Biochemist: A phenylalanine sits on a helix, a turn away from an arginine and beside a beta strand, in the FeoA-like domain-containing protein of Wolinella succinogenes. That surface is our target, and the binder is a nanobody.

The target sequence is: MKLHELQKGEKAVVKGLPSDQILRERLHSFGIFKESHLEVKEVSLVKATLVVALNQSLMILRSSEAESIEVEKLVS

The starting nanobody is: QVQLVESGGGSVQAGGSLRLSCAASGQTSSIAVMGWFRQAPGKEREGVAALNRRGGSTYYADSVKGRFTVSLDNAKNTVYLQMNSLKPEDTALYYCAAARYQMFYVLEPDFYDYWGQGTQVTVSA

The predicted pose of the binder on its target:
Amino acid sequence: MKLHELQKGEKAVVKGLPSDQILRERLHSFGIFKESHLEVKEVSLVKATLVVALNQSLMILRSSEAESIEVEKLVS
Amino acid sequence: QVQLVESGGGSVQAGGSLRLSCAASGQTSSIAVMGWFRQAPGKEREGVAALNRRGGSTYYADSVKGRFTVSLDNAKNTVYLQMNSLKPEDTALYYCAAARYQMFYVLEPDFYDYWGQGTQVTVSA
Repeated sequence: MKLHELQKGEKAVVKGLPSDQILRERLHSFGIFKESHLEVKEVSLVKATLVVALNQSLMILRSSEAESIEVEKLVS
Repeated sequence: QVQLVESGGGSVQAGGSLRLSCAASGQTSSIAVMGWFRQAPGKEREGVAALNRRGGSTYYADSVKGRFTVSLDNAKNTVYLQMNSLKPEDTALYYCAAARYQMFYVLEPDFYDYWGQGTQVTVSA
């Protein structure tokens, strides 16, 4: 599933990164790699954005950016 | 609440240098990214340079690469823009901005939460 499909409070493991090298390198600079764990902290449907928590940082993504990231949702 | 106050603007001849400062006050621990934007008369506001406070990564618009340097003094909560080899095209009102979140496109204004009132830079031929 894609990262933009998650709801507030859901946790996931990264399974795929964007094919675009610029976006992939940007994610790597934030510490997001395959098998990284993240949590959706906020979702705005009006702004089409998500805020995710990764390690010690919060990152805001457009839904279109999050659509390029493959994840597996973690249960509880 | 974060307040940003720019200083260091002025008039210089082409080829000259200026150093802009942006002092941050308030809840500055919440700031993840600081950036410089500019707006010339009749043009849209554009990103100039930005700095990620964690790790210190810097980002520049193509039009200023090699001429401008963004830096941070954490002890003073102050971000600087060193502008060298100035051109008339650099004439603009320069704004300091800060964001609470990391973002993909740090030179786009959309996700910046706090803005200064701007400082004028004028470069004459």

How do they meet?

Structural biologist: Mostly through the nanobody's CDR3, which pairs with that strand and reaches the helices, while its E108 and D110 form salt bridges with target R62. All structures and outcomes here are computed, with no experimental check. Numbering runs sequentially along each chain and follows no antibody scheme. Each trial adds a mutation to the template, the best design so far.

Biochemist: Binder F111, in CDR3, rests against target T49, I60 and R62. How does F to L at position 111 change affinity?

Structural biologist: It is predicted to raise it, so this becomes the template. Leucine keeps I60 and R62 and lets go of T49, while binder Y101 gains contact with target M59. The smaller side chain may let the loop settle better against the strand.

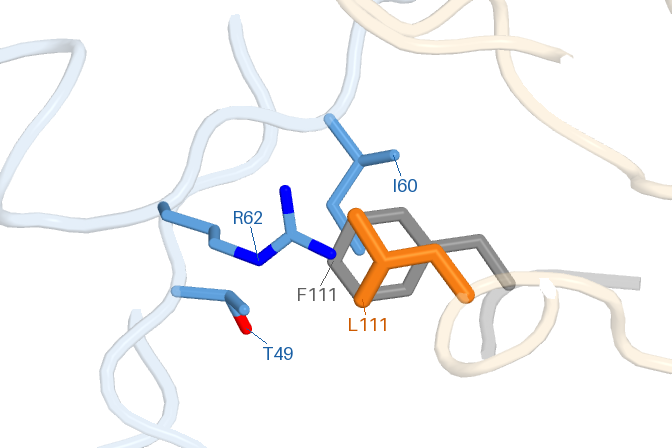
F to L at position 111, with the old side chain gray, the new one orange, and target T49, I60 and R62 blue. The close-ups each come from a single predicted structure, whose polar contacts are dashed; the text follows the consensus of the predictions, so the two can differ.

Biochemist: Binder Q102, in CDR3, touches target F30 and M59 and makes backbone-to-backbone hydrogen bonds with L58 and I60. Up, down or flat for Q to F at position 102?

Structural biologist: Down, in the prediction. Phenylalanine keeps the same partners and hydrogen bonds, so the contacts don't explain the loss.

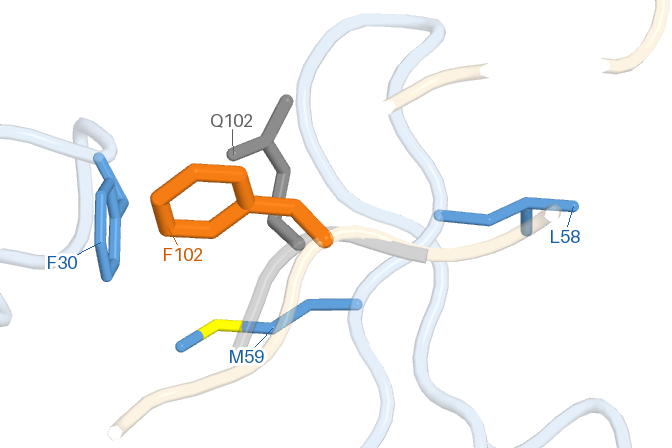
Q to F at position 102, with target F30, L58 and M59.

Biochemist: Binder G55, in CDR2, has no lasting contact with the target. Would G to S at position 55 bind less well than the template?

Structural biologist: Yes, less well, as modelled. Serine makes no stable contact either. Perhaps the loop needs a backbone shape that glycine adopts more easily.

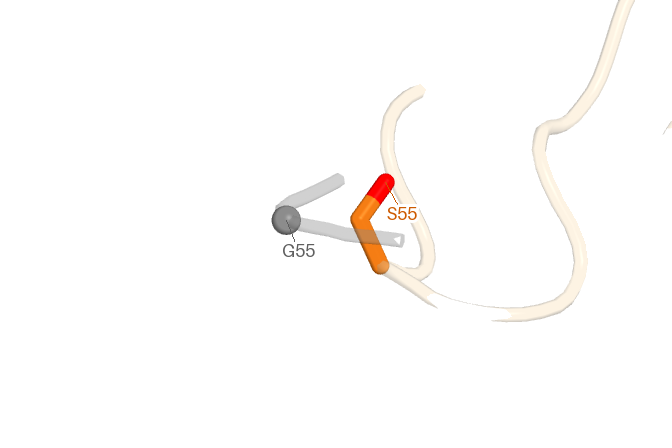
G to S at position 55, with no target residue near enough to draw.

Biochemist: Binder V106, in CDR3, just grazes target R26. How does V to P at position 106 change affinity?

Structural biologist: Predicted affinity is about unchanged, and the template stays. Proline also only brushes R26, and the loop seems to tolerate its rigid ring.

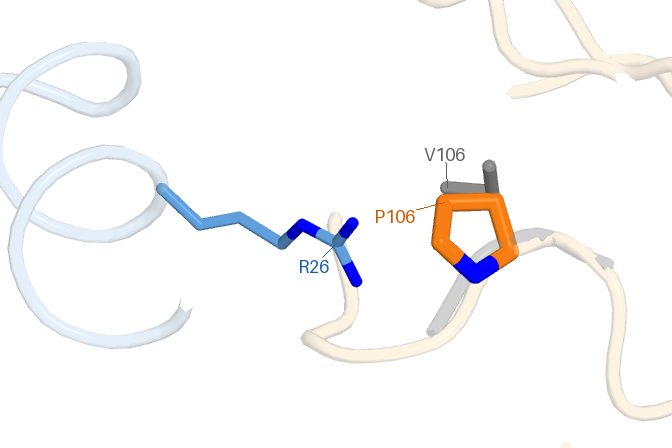
V to P at position 106, with target R26.

Biochemist: Binder M103, in CDR3, hydrogen-bonds through its backbone to target R26. Up, down or flat for M to A at position 103?

Structural biologist: Far down in predicted binding, with no reliable placement on the target. Alanine has the same backbone, so that bond doesn't explain it. Methionine's side chain may support the shape of the loop.

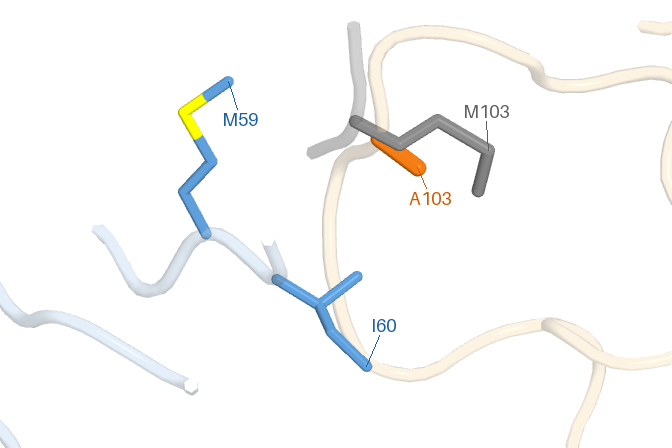
M to A at position 103, with target M59 and I60.

Biochemist: Binder R54, in CDR2, hydrogen-bonds to target S57 and the backbone of Q56. Would R to L at position 54 bind less well?

Structural biologist: No, it is expected to bind about as well, and the template keeps arginine. Leucine loses those bonds and only skims S57. They may be worth little because water can take their place.

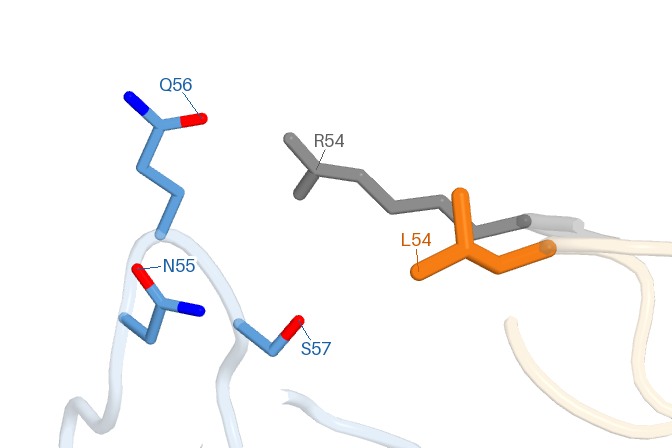
R to L at position 54, with target N55, Q56 and S57.

Biochemist: Binder Y105, in CDR3, lies against target L23 and E65, both in helices. How does Y to V at position 105 change affinity?

Structural biologist: It lowers predicted affinity sharply. Valine loses L23 and hardly reaches E65, so it is probably too short to cover the surface under the ring.

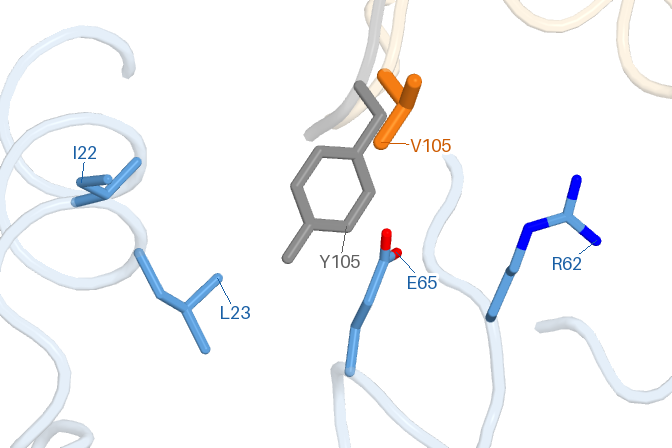
Y to V at position 105, with target I22, L23, R62 and E65.

Biochemist: Binder Y59, in CDR2, leans on target R26 and hydrogen-bonds to it. Up, down or flat for Y to V at position 59?

Structural biologist: Flat, as computed, so the template is unchanged. Valine has no persistent target contact, which suggests that this hold on R26 is dispensable, perhaps because CDR3 also engages it.

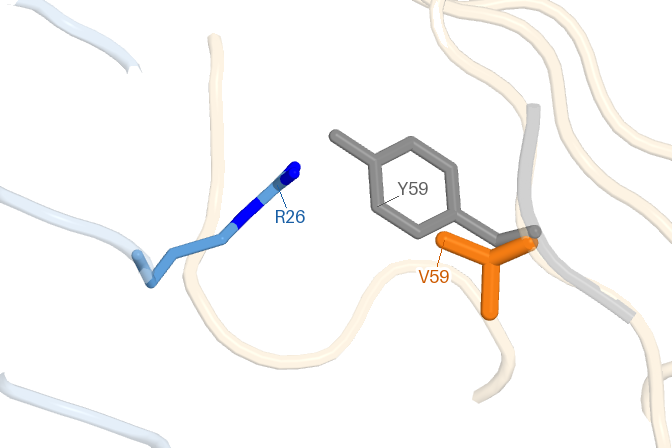
Y to V at position 59, with target R26.

Biochemist: Back to binder Y105, against target L23 and E65. Would Y to I at position 105 bind less well?

Structural biologist: Yes, the prediction is weaker binding. Isoleucine only grazes E65, and binder Q102 loses contact with target F30. Together with valine, this suggests that a branched hydrophobic group cannot replace the ring's reach and flat face.

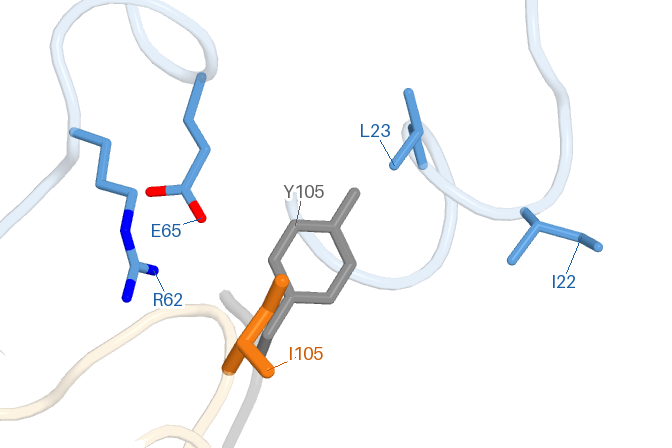
Y to I at position 105, with target I22, L23, R62 and E65.

Biochemist: Binder Q102 pairs with the target strand and touches F30 and M59. How does Q to G at position 102 change affinity?

Structural biologist: It is expected to lower it. The backbone bonds to target L58 and I60 survive, but the side-chain packing goes. Since phenylalanine keeps that packing and also falls short, glutamine's particular shape or polarity may matter.

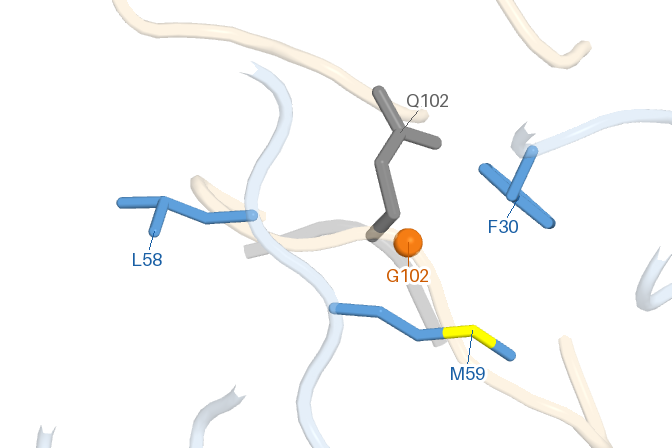
Q to G at position 102, with target F30, L58 and M59.

Biochemist: Binder L111 sits on target I60 and R62. Up, down or flat for L to T at position 111?

Structural biologist: Steeply down, by the prediction, and the complex is too uncertain to assign contacts. Threonine is shorter and polar, plausibly a poor cover for I60 and the hydrocarbon stem of R62.

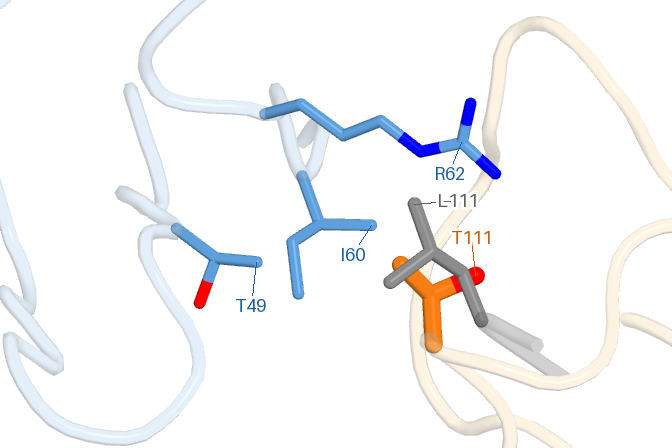
L to T at position 111, with target T49, I60 and R62.

Biochemist: Binder Y101, in CDR3, spreads over V51, L58, M59 and I60 on the target's strands. Would Y to Q at position 101 bind less well?

Structural biologist: Yes, far less well as modelled, and no trustworthy bound arrangement emerges. This hydrophobic patch probably suits a broad ring much better than a flexible, polar amide.

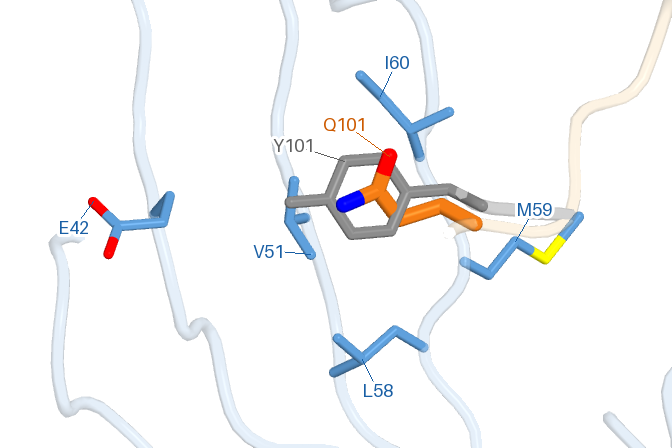
Y to Q at position 101, with target E42, V51, L58, M59 and I60.

Biochemist: Binder F104, in CDR3, nestles between helices and strand among target L23, R26, L27, M59, L61 and E65, its backbone hydrogen-bonded to R26. How does F to L at position 104 change affinity?

Structural biologist: It raises predicted affinity, and the new template carries both L104 and L111. Leucine trades target L23 for F30 and keeps the rest, including the backbone bond. It may fit this largely hydrophobic pocket more comfortably than a rigid ring does.

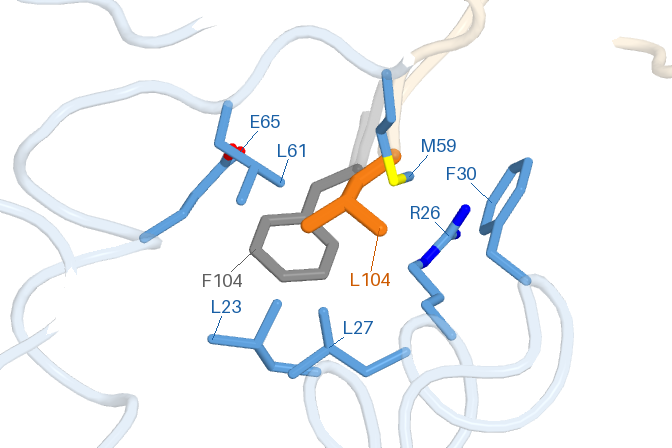
F to L at position 104, with target L23, R26, L27, F30, M59, L61 and E65.

Biochemist: In this template, binder L111 still contacts target I60 and R62. Up, down or flat for L to M at position 111?

Structural biologist: Down, as computed. Methionine touches the same residues, so the contacts offer no reason. Its more flexible chain may cost more to hold in place.

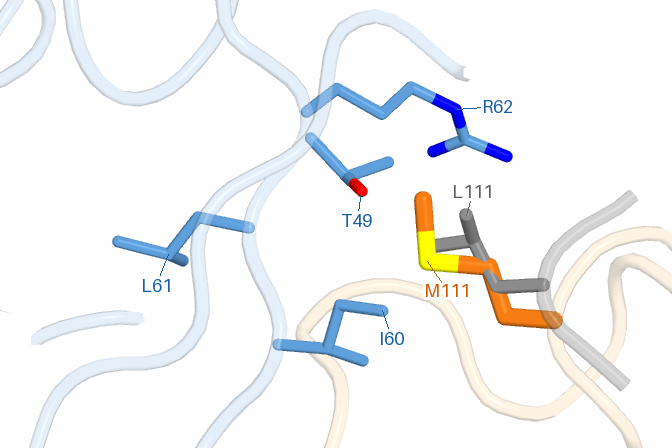
L to M at position 111, with target T49, I60, L61 and R62.

Biochemist: Binder R54 now only brushes target S57. Would R to G at position 54 bind less well?

Structural biologist: No, about as well in the prediction, and the mutation is not carried forward. Glycine makes no lasting contact. As in the leucine trial here, the side chain seems to contribute little.

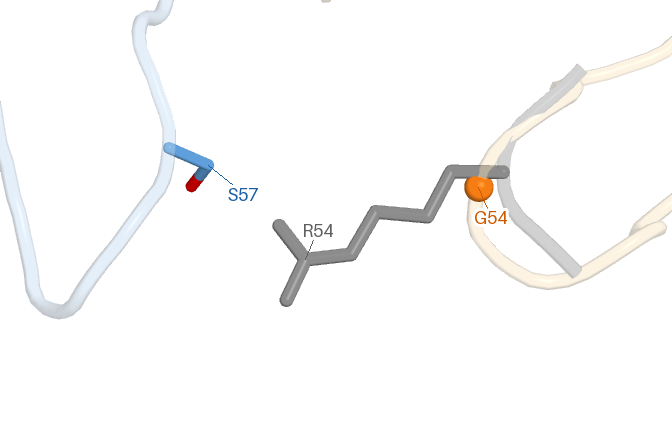
R to G at position 54, with target S57.

Biochemist: Binder L104 contacts target R26, L27, F30, M59, L61 and E65. How does L to V at position 104 change affinity?

Structural biologist: It is predicted to lower it. Valine keeps R26, E65 and the backbone bond and picks up L23, but loses L27, F30, M59 and L61. Binder Y101 also loses a hydrogen bond to target E42, and binder Y105 its contact with R26. Valine is probably too short to fill the pocket.

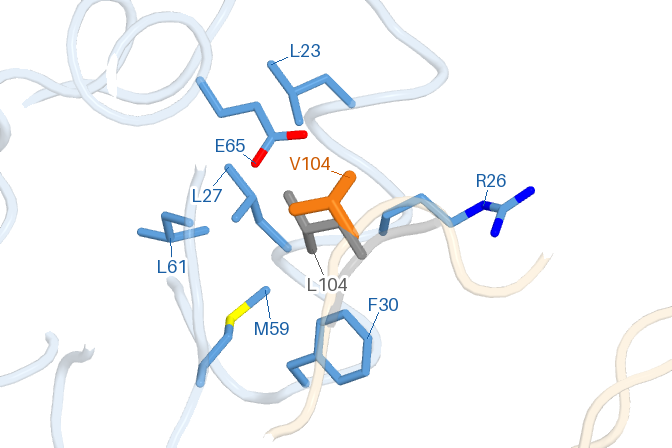
L to V at position 104, with target L23, R26, L27, F30, M59, L61 and E65.

Biochemist: Take binder L111 again, on target I60 and R62. Up, down or flat for L to V at position 111?

Structural biologist: Down, as modelled. Valine keeps both partners, but binder Q102 loses its backbone bond with target L58. A shorter side chain that branches near the backbone may shift the loop and strain the strand pairing.

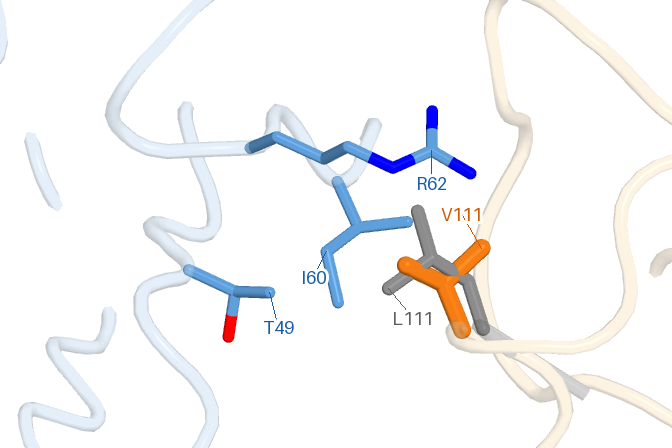
L to V at position 111, with target T49, I60 and R62.

Biochemist: Binder L104 occupies the pocket beside target F30, with its backbone bonded to R26. Would L to S at position 104 bind less well?

Structural biologist: Yes, predicted binding is much weaker. Only the backbone bond remains. Small, polar serine presumably leaves the hydrophobic pocket empty, extending the trend seen with valine.

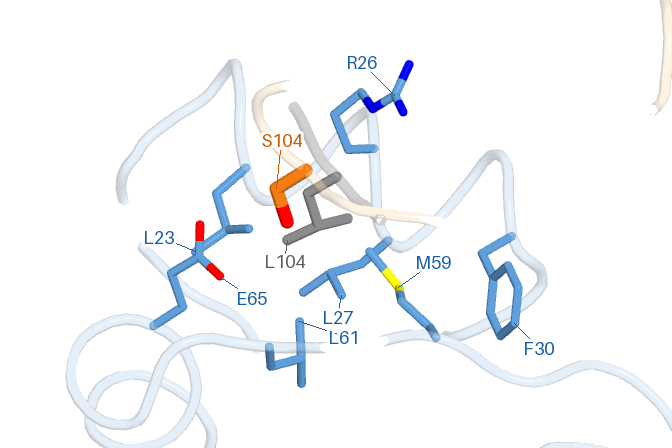
L to S at position 104, with target L23, R26, L27, F30, M59, L61 and E65.

Biochemist: Binder Y101 covers target V51, L58, M59 and I60, and in this template hydrogen-bonds to E42. How does Y to S at position 101 change affinity?

Structural biologist: It is expected to lower it greatly. Serine still touches L58, M59 and I60, but loses V51 and the E42 bond. Given glutamine's result too, a polar group without the ring's surface and reach seems insufficient.

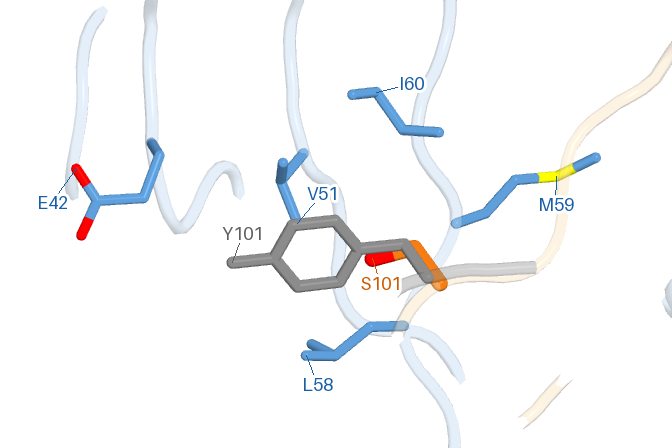
Y to S at position 101, with target E42, V51, L58, M59 and I60.

Biochemist: Which design is best overall?

Structural biologist: The one with F to L at position 104 and F to L at position 111. It is predicted to bind far better than the starting nanobody, though confidence in its modelled interface is moderate.

Its sequence is: QVQLVESGGGSVQAGGSLRLSCAASGQTSSIAVMGWFRQAPGKEREGVAALNRRGGSTYYADSVKGRFTVSLDNAKNTVYLQMNSLKPEDTALYYCAAARYQMLYVLEPDLYDYWGQGTQVTVSA

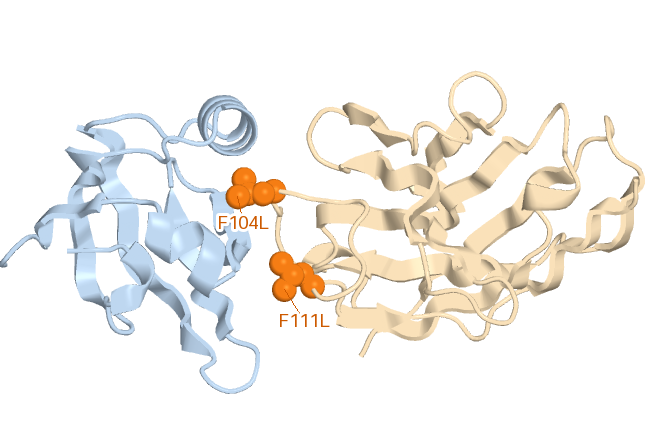
The whole final complex, with the target pale blue, the binder pale orange, and the mutated side chains L104 and L111 as orange spheres.

Biochemist: So what does this target want from a binder?

Structural biologist: The predictions favor a CDR3 that pairs its backbone with target L58 and I60 through Q102, with well-fitted side chains around it. They favor tyrosine at binder position 101, covering the hydrophobic strands and reaching target E42, and tyrosine at 105, lying against the helices. Leucine does best of those tried at 104, in the pocket by target F30, and at 111, over target I60 and R62. Binder E108 and D110 keep their salt bridges to R62, though no trial tests them.

Binder M103 and G55 appear worth keeping, possibly for loop shape, whereas positions 54, 59 and 106 tolerate the mutations tried without gain. The predictions argue against removing the ring at 101 or 105, putting glycine or phenylalanine at 102, and using short or polar side chains at 104 or 111. At those two positions fit seems to count for more than bulk, since both the larger phenylalanine and the smaller valine trail leucine.